Q: A methionine on a helix of the target, a heavy-metal-associated domain-containing protein, sits among the side chains of a nanobody. How does the starting design hold it?

Target: MKKKFKLEDLDCANCAAKMEDAIKKIPGVNDASVSFMTQKMSIDAEDAKFDEIMKEVVAVCAKVEPDCKILF

Starting nanobody: EVQLVESGGGLVQPGGSLRLSCAASDYISSLFSIGWYRQAPGKGREFVAAIFSGGRIYYADSVKGRFTISRDNSKNTVYLQMNSLRAEDTAVYYCAADTGDDSIELYWGQGTQVTVSS

Here is the predicted structure of the unmutated complex.
């Protein structure tokens, strides 16, 4: 399952790169992209666990940039 | 679709200056963002600077105080003024833009080479 999400308050291009790398390490994630200039992310992950994976994505992104919000 | 064409690259000595230009096929005032990335040999693309809709400007920490991004809407062109150039600034510089559509992908120019060498 591949979904795209808008991001709010992503103010650092290095933070976007760190988020992307961290998300790619989450079990069940097939691919991820975090784009600073579009203020969006794309997550490709296992269908059955997608909601659980997105909870971990939120947690990982909050560690990198607490002010950045993923808009569901 | 937007087409982007860079120019202004070249060979310059350390401490020198260059100004890069990016000409756009669409009005730059209608873009969500437009700016510059660079890629040194054997490395990934690194963010340099961008102007977002509403006029907000961002710089990478490595170039703050040395580089200035600006735009001229009448010429549909974005500029990168690069001062106090260093050897580590050597890279292909790419103009990139987002039109604000549903895509996560950027539109990219062909790149212009900047070489800082004594």
């Amino acid at each position: 399952m591949k979904k795209k999400f808008k991001l709010e308050d992503l103010d650092c291009a290095n933070c976007a790169a760190k988020m992307e790398d961290a998300i790619k390490k989450i079990p069940g994630v097939n691919d991820a992209s975090v784009s600073f200039m579009t203020q969006k992310m794309s997550i490709d992950a296992e269908d059955a666990k997608f909601d659980e994976i997105m909870k971990e994505v939120v947690a990982v992104c909050a560690k990198v940039e607490p002010d950045c919000k993923i808009l569901f | 679709e937007v087409q982007l064409v860079e120019s202004g690259g070249g060979l310059v000595q350390p401490g020198g200056s260059l100004r890069l230009s990016c000409a756009a096929s669409d009005y730059i005032s209608s873009l969500f963002s437009i700016g510059w990335y660079r890629q040194a040999p054997g490395k990934g693309r690194e963010f340099v600077a961008a102007i977002f809709s509403g006029g907000r400007i961002y710089y990478a920490d490595s170039v703050k105080g040395r580089f200035t991004i600006s735009r001229d809407n009448s010429k549909n062109t974005v500029y990168l003024q690069m001062n106090s150039l260093r050897a580590e600034d050597t890279a292909v510089y790419y103009c990139a833009a987002d039109t604000g559509d549903d895509s996560i992908e950027l539109y990219w120019g062909q790149g212009t080479q900047v070489t800082v060498s004594s």

A: All structures and outcomes here are computed, and none is confirmed by experiment. Numbering runs sequentially along each chain, without an antibody scheme. The methionine is target M37, surrounded by binder S33 in CDR1, framework Y37 and F47, A50 and F52 in CDR2, and A96 and L106 in CDR3. Binder F47, F52 and Y58 cover target F36, while CDR3 reaches the strands bearing target K4 and K40. This is the first working design, and each candidate modifies whichever design is best so far.

Q: Is S33D with L106K an upgrade over the working design?

A: No, it is a large predicted downgrade. Binder S33 hydrogen-bonds to the backbone of target M37, and binder L106 rests against target M37 and T38. With the substitutions, the nanobody cannot be placed reliably. Charges are probably costly to bury around a methionine, though either could be responsible.

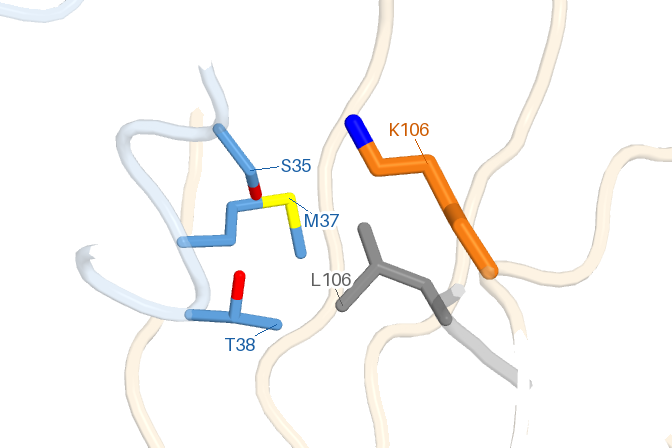
L106K beside target S35, M37 and T38, with the old side chain gray, the new one orange and target residues blue. In every panel, a dashed line is a polar contact in that particular model; the text goes by what most predictions agree on, which may be fewer bonds.

Q: L31F with I104V: good idea or bad idea?

A: Bad idea here; predicted binding drops. CDR1 position 31 has no stable contact either way. In CDR3, I104 lies against target S33, S35, K40, M41 and S42, but valine keeps none of this, and the loop's backbone hydrogen bonds to target K4 and K40 disappear. The shorter side chain may fail to anchor this arrangement of the loop.

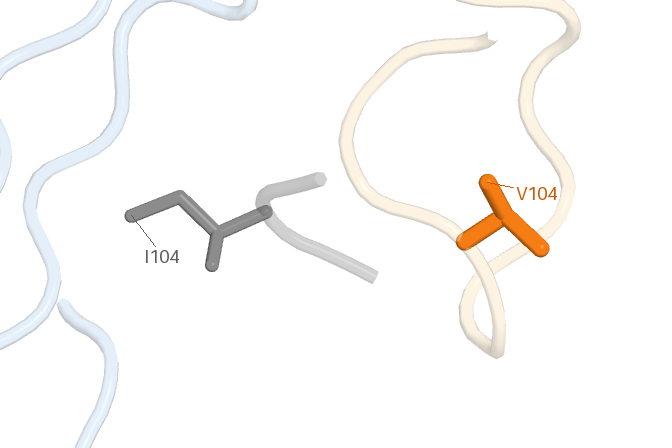
I104V, with the old binder laid onto the new pose.

Q: Does F52L with R56F represent an improvement?

A: No, a large computed regression. In CDR2, F52 covers target F36 and M37, while R56 has no consistent partner at this stage. The candidate has no dependable binding pose. Losing the aromatic face at 52 is a plausible cause, but its effect is not isolated.

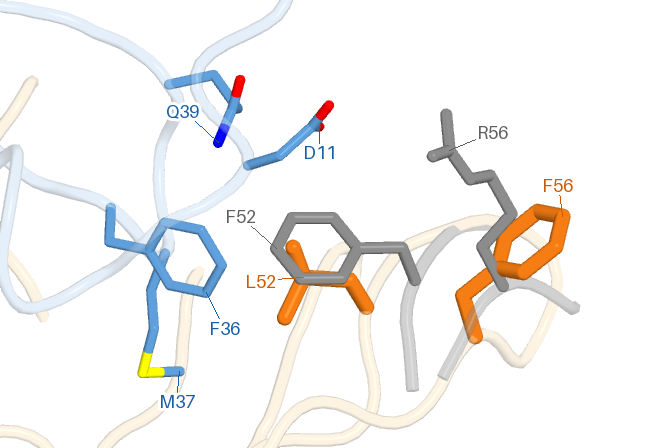
F52L and R56F with target D11, F36, M37 and Q39.

Q: If I34M and L106P were made, would binding suffer?

A: No, it is predicted to improve, and both enter the working design. CDR1 position 34 only grazes target M37 before and after, and proline keeps leucine's contacts with target M37 and T38. Nearby, the backbone of binder I104 gains hydrogen bonds to target S35 and T38, although that residue stops packing against target S33 and S35, and binder F32 leaves target T38. Proline restricts the backbone and may settle CDR3 into a better shape.

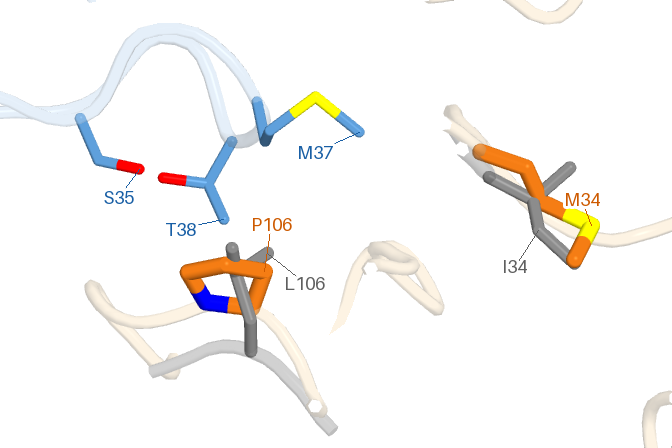
L106P and I34M with target S35, M37 and T38.

Q: Is G35T with E105S an upgrade?

A: No, the prediction is a steep downgrade. Binder G35 in CDR1 only brushes target M37, as E105 in CDR3 does target S33 and T38, yet the candidate finds no trustworthy pose. Glycine may leave room for the methionine that threonine would take away.

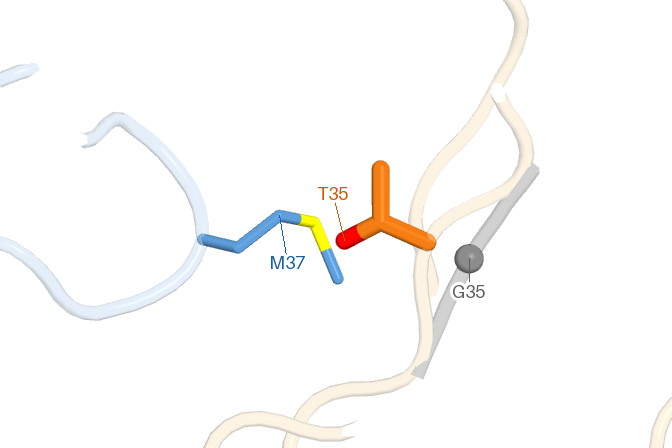
G35T near target M37, with the candidate laid onto the earlier design's pose.

Q: I28T with I104V: good or bad for binding?

A: Good; modelled affinity rises, and both are carried forward. CDR1 position 28 makes no lasting contact in either form. Valine retains isoleucine's packing against target K4, K40 and S42 and its backbone bonds to target S35 and T38, and adds target M41. I104V appears earlier in a losing pair, so the loop with P106 may suit valine better, although the accompanying substitution also differs.

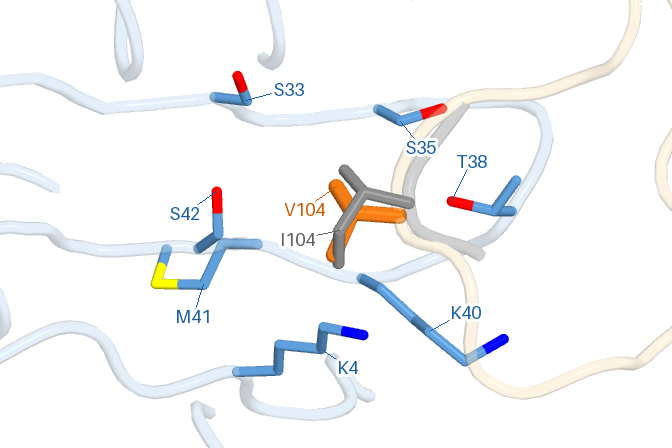
I104V among target K4, S33, S35, T38, K40, M41 and S42.

Q: Does S29G with R56K improve binding?

A: No, predicted binding is neither better nor worse, so neither is kept. Binder R56 by now forms a salt bridge with D11 on a target loop, and lysine, also positive, preserves it. CDR1 position 29 has no regular partner as serine or glycine.

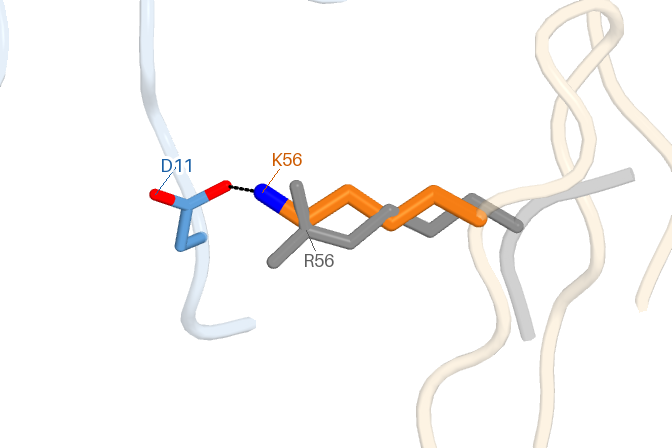
R56K beside target D11.

Q: Would binding suffer with L31F and T99I?

A: No, it is expected to hold steady, and the working design stays. Neither position 31 in CDR1 nor 99 in CDR3 engages the target consistently, so the added hydrophobic surface presumably has nothing to cover. Binder S103 gains a backbone hydrogen bond to target K40, without evident benefit.

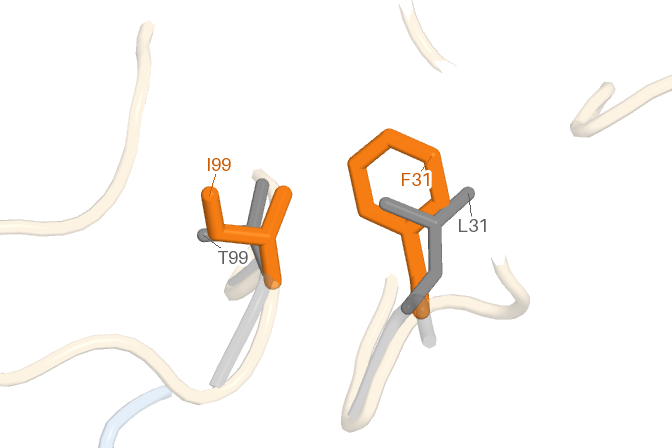
The binder substitutions L31F and T99I.

Q: Is S30P with Y58F an upgrade?

A: No, it is a sideways move in the predictions and is not adopted. In CDR2, phenylalanine lies against target D11 and F36 as tyrosine does, but lacks the hydroxyl that hydrogen-bonds to D11. CDR1 position 30 has no firm contact either way. This suggests the ring at 58 matters more than its hydroxyl.

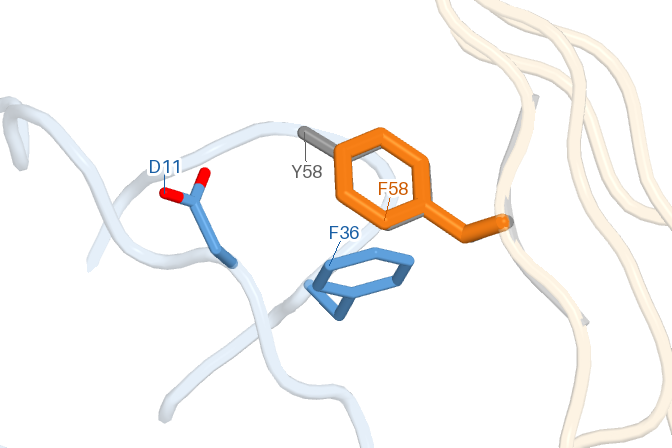
Y58F beside target D11 and F36.

Q: D98E with D101N: good idea or bad idea?

A: Bad idea; computed binding falls. In CDR3, the longer E98 still touches target T38 and adds a salt bridge to target K40, while N101 keeps the backbone bond to K40. However, binder F52 loses contact with target M37. The new charge pair may come at the expense of central packing.

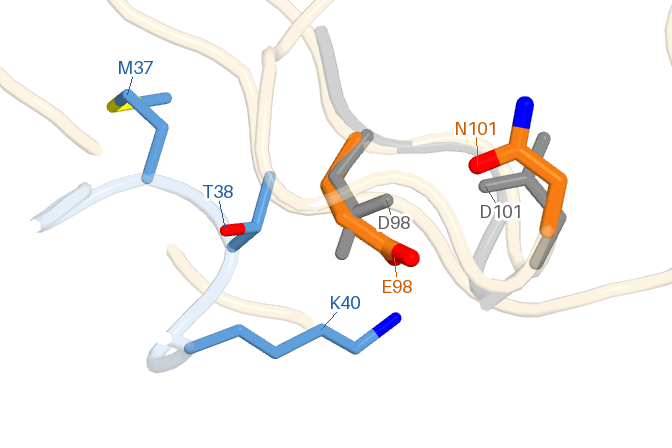
D98E and D101N with target M37, T38 and K40.

Q: Does the F52I and R56H candidate represent an improvement?

A: No, a predicted regression. Isoleucine still reaches target F36 and M37, but histidine gives up the salt bridge to target D11, and binder S33 loses its bond to the backbone of target M37. Histidine is shorter than arginine and mostly neutral, and isoleucine lacks a flat ring, so either may contribute.

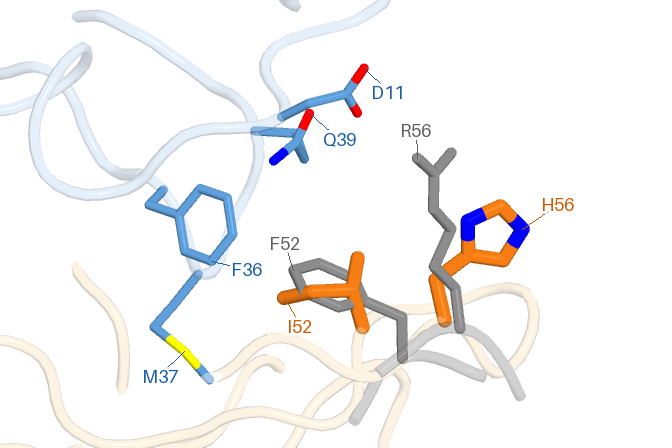
F52I and R56H with target D11, F36, M37 and Q39.

Q: If Y58I and D98Q were made, would binding suffer?

A: Yes, it is predicted to suffer badly. Binder Y58 lies on target D11 and F36, and binder D98 on target T38; the candidate yields no credible pose for comparison. Since phenylalanine is tolerated at 58, losing the ring is a reasonable suspect, but both candidates that alter D98 also fare worse.

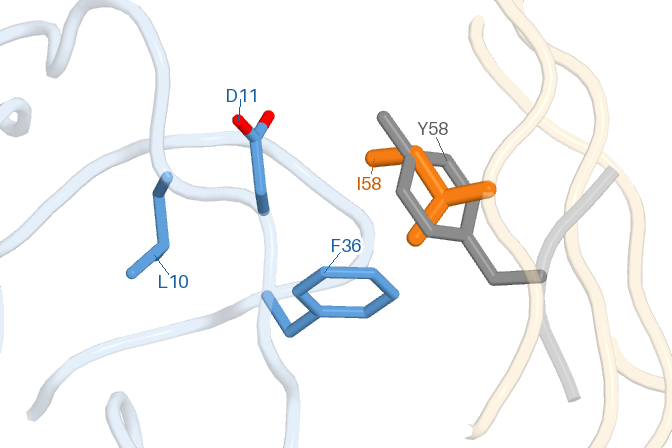
Y58I with target L10, D11 and F36.

Q: Is R56N with S103W an upgrade over the working design?

A: No, it is a major computed downgrade, leaving the nanobody's placement uncertain. Asparagine lacks the charge that pairs binder R56 with target D11. In CDR3, S103 only skims target T38 and K40, and tryptophan may be too bulky for that part of the loop.

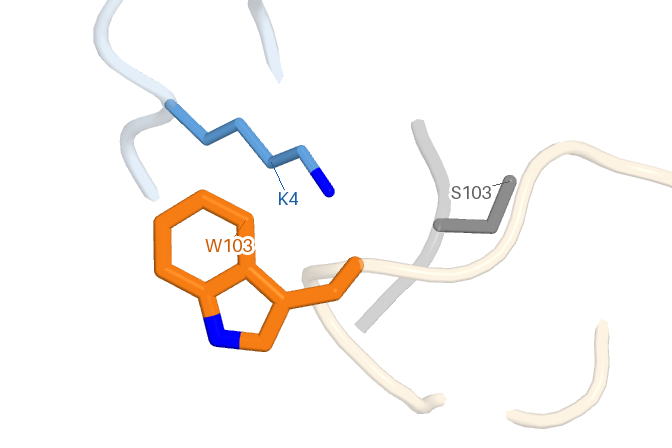
S103W near target K4, with the candidate laid onto the earlier design's pose.

Q: G35S with F52Y: good or bad?

A: Bad; expected binding drops sharply, and no reliable pose emerges. Binder G35 lies just within reach of target M37, and binder F52 presses on target F36 and M37. Each substitution adds bulk and a hydroxyl near this nonpolar pair, which may crowd the pocket or bury an unpaired polar group.

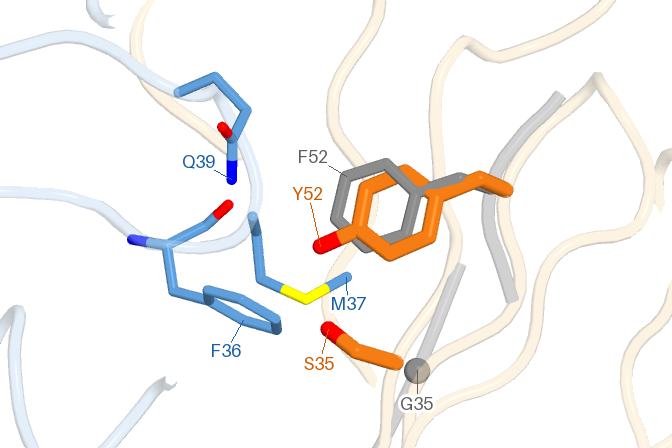
F52Y and G35S near target F36, M37 and Q39, with the candidate laid onto the earlier design's pose.

Q: Does D102N with V104K improve binding?

A: No, it is a severe modelled regression, with no settled pose. In CDR3, D102 has only glancing contact with target K4 and K40, whereas V104 nestles against both. Valine can use the nonpolar stems of those lysines, while another lysine would probably repel them. Removing the negative charge at 102 could compound that.

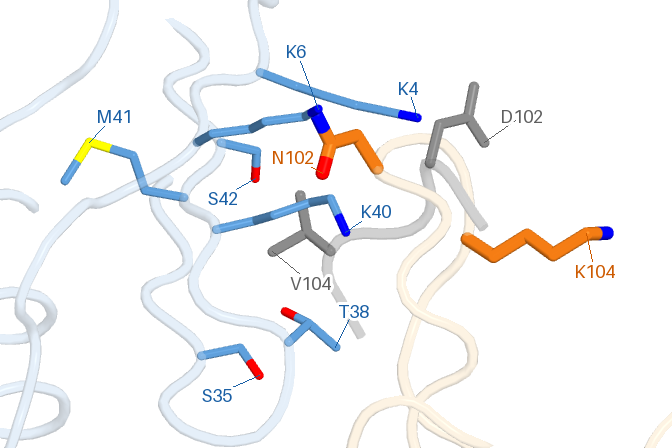
V104K and D102N near target K4, K40, M41 and S42, with the candidate laid onto the earlier design's pose.

Q: Would R56S with P106R make binding suffer?

A: Yes, greatly, according to the prediction, and the new contacts cannot be assigned with confidence. Serine cannot replace the salt bridge from binder R56 to target D11. Arginine puts a long, charged chain where binder P106 meets target M37 and T38. Together with the L106K candidate, this suggests that positive charge suits 106 poorly.

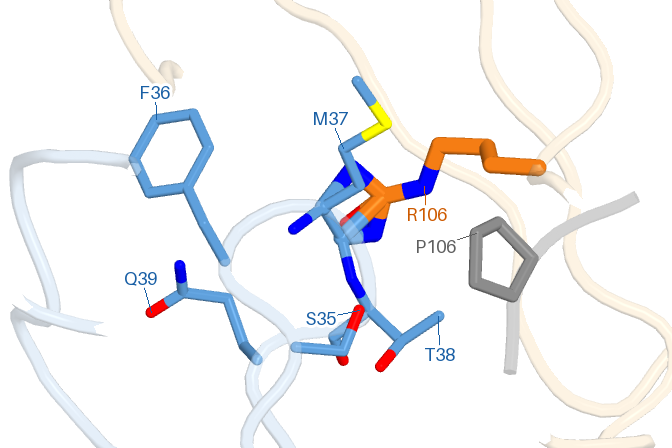
P106R with target S35, F36, M37, T38 and Q39.

Q: Is L31Y with P106L an upgrade?

A: No, it is a large predicted downgrade. Binder position 31 still has no stable partner, and leucine meets target M37 and T38 as proline does. Binder F32 and S33 even regain packing against target T38 and M37, respectively, so the contacts do not explain the loss. Proline's hold on the loop shape might, though L31Y cannot be excluded.

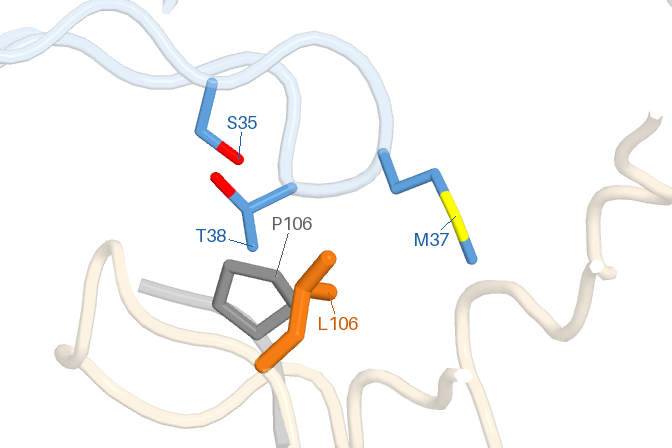
P106L with target S35, M37 and T38.

Q: Which design comes out best overall?

A: The one carrying I28T, I34M, I104V and L106P. It is predicted to bind far better than the start, with moderate confidence in its modelled interface.

Final nanobody: EVQLVESGGGLVQPGGSLRLSCAASDYTSSLFSMGWYRQAPGKGREFVAAIFSGGRIYYADSVKGRFTISRDNSKNTVYLQMNSLRAEDTAVYYCAADTGDDSVEPYWGQGTQVTVSS

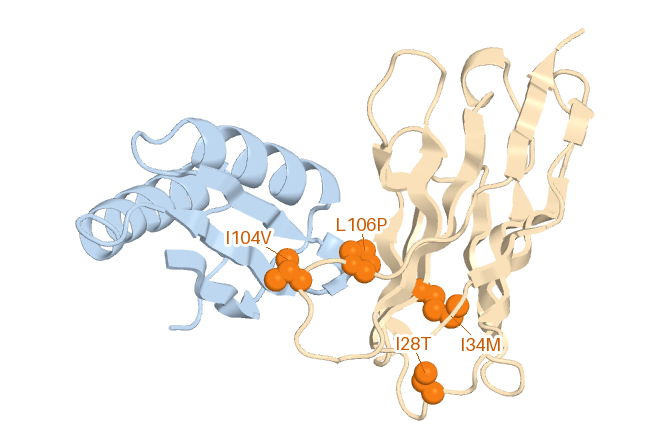
The whole final complex, with the target pale blue, the binder pale orange and side chains that differ from the start as orange spheres.

Q: What does this target want from a binder?

A: The predictions favor a snug, largely nonpolar pocket around target F36 and M37. Binder Y37, F47, F52 and Y58 supply aromatic walls, with phenylalanine tolerated at 58. Binder G35, A50 and A96 stay small, and binder S33 hydrogen-bonds to the methionine's backbone. At the rim, arginine or lysine at binder 56 pairs with target D11.

In CDR3, they favor aspartate at 98 against target T38, and proline at 106 together with a compact hydrophobic valine at 104. Backbone hydrogen bonds tie binder V104 to target S35 and T38 and binder D101 to target K40, while binder E105 hydrogen-bonds to target S33.

Because the substitutions come in pairs, individual blame remains an inference. Still, the predictions argue against new charges at binder 33, 104 or 106, larger side chains at 35 or 103, replacing F52 or D98, and giving up the positive charge at 56, the ring at 58 or the proline at 106.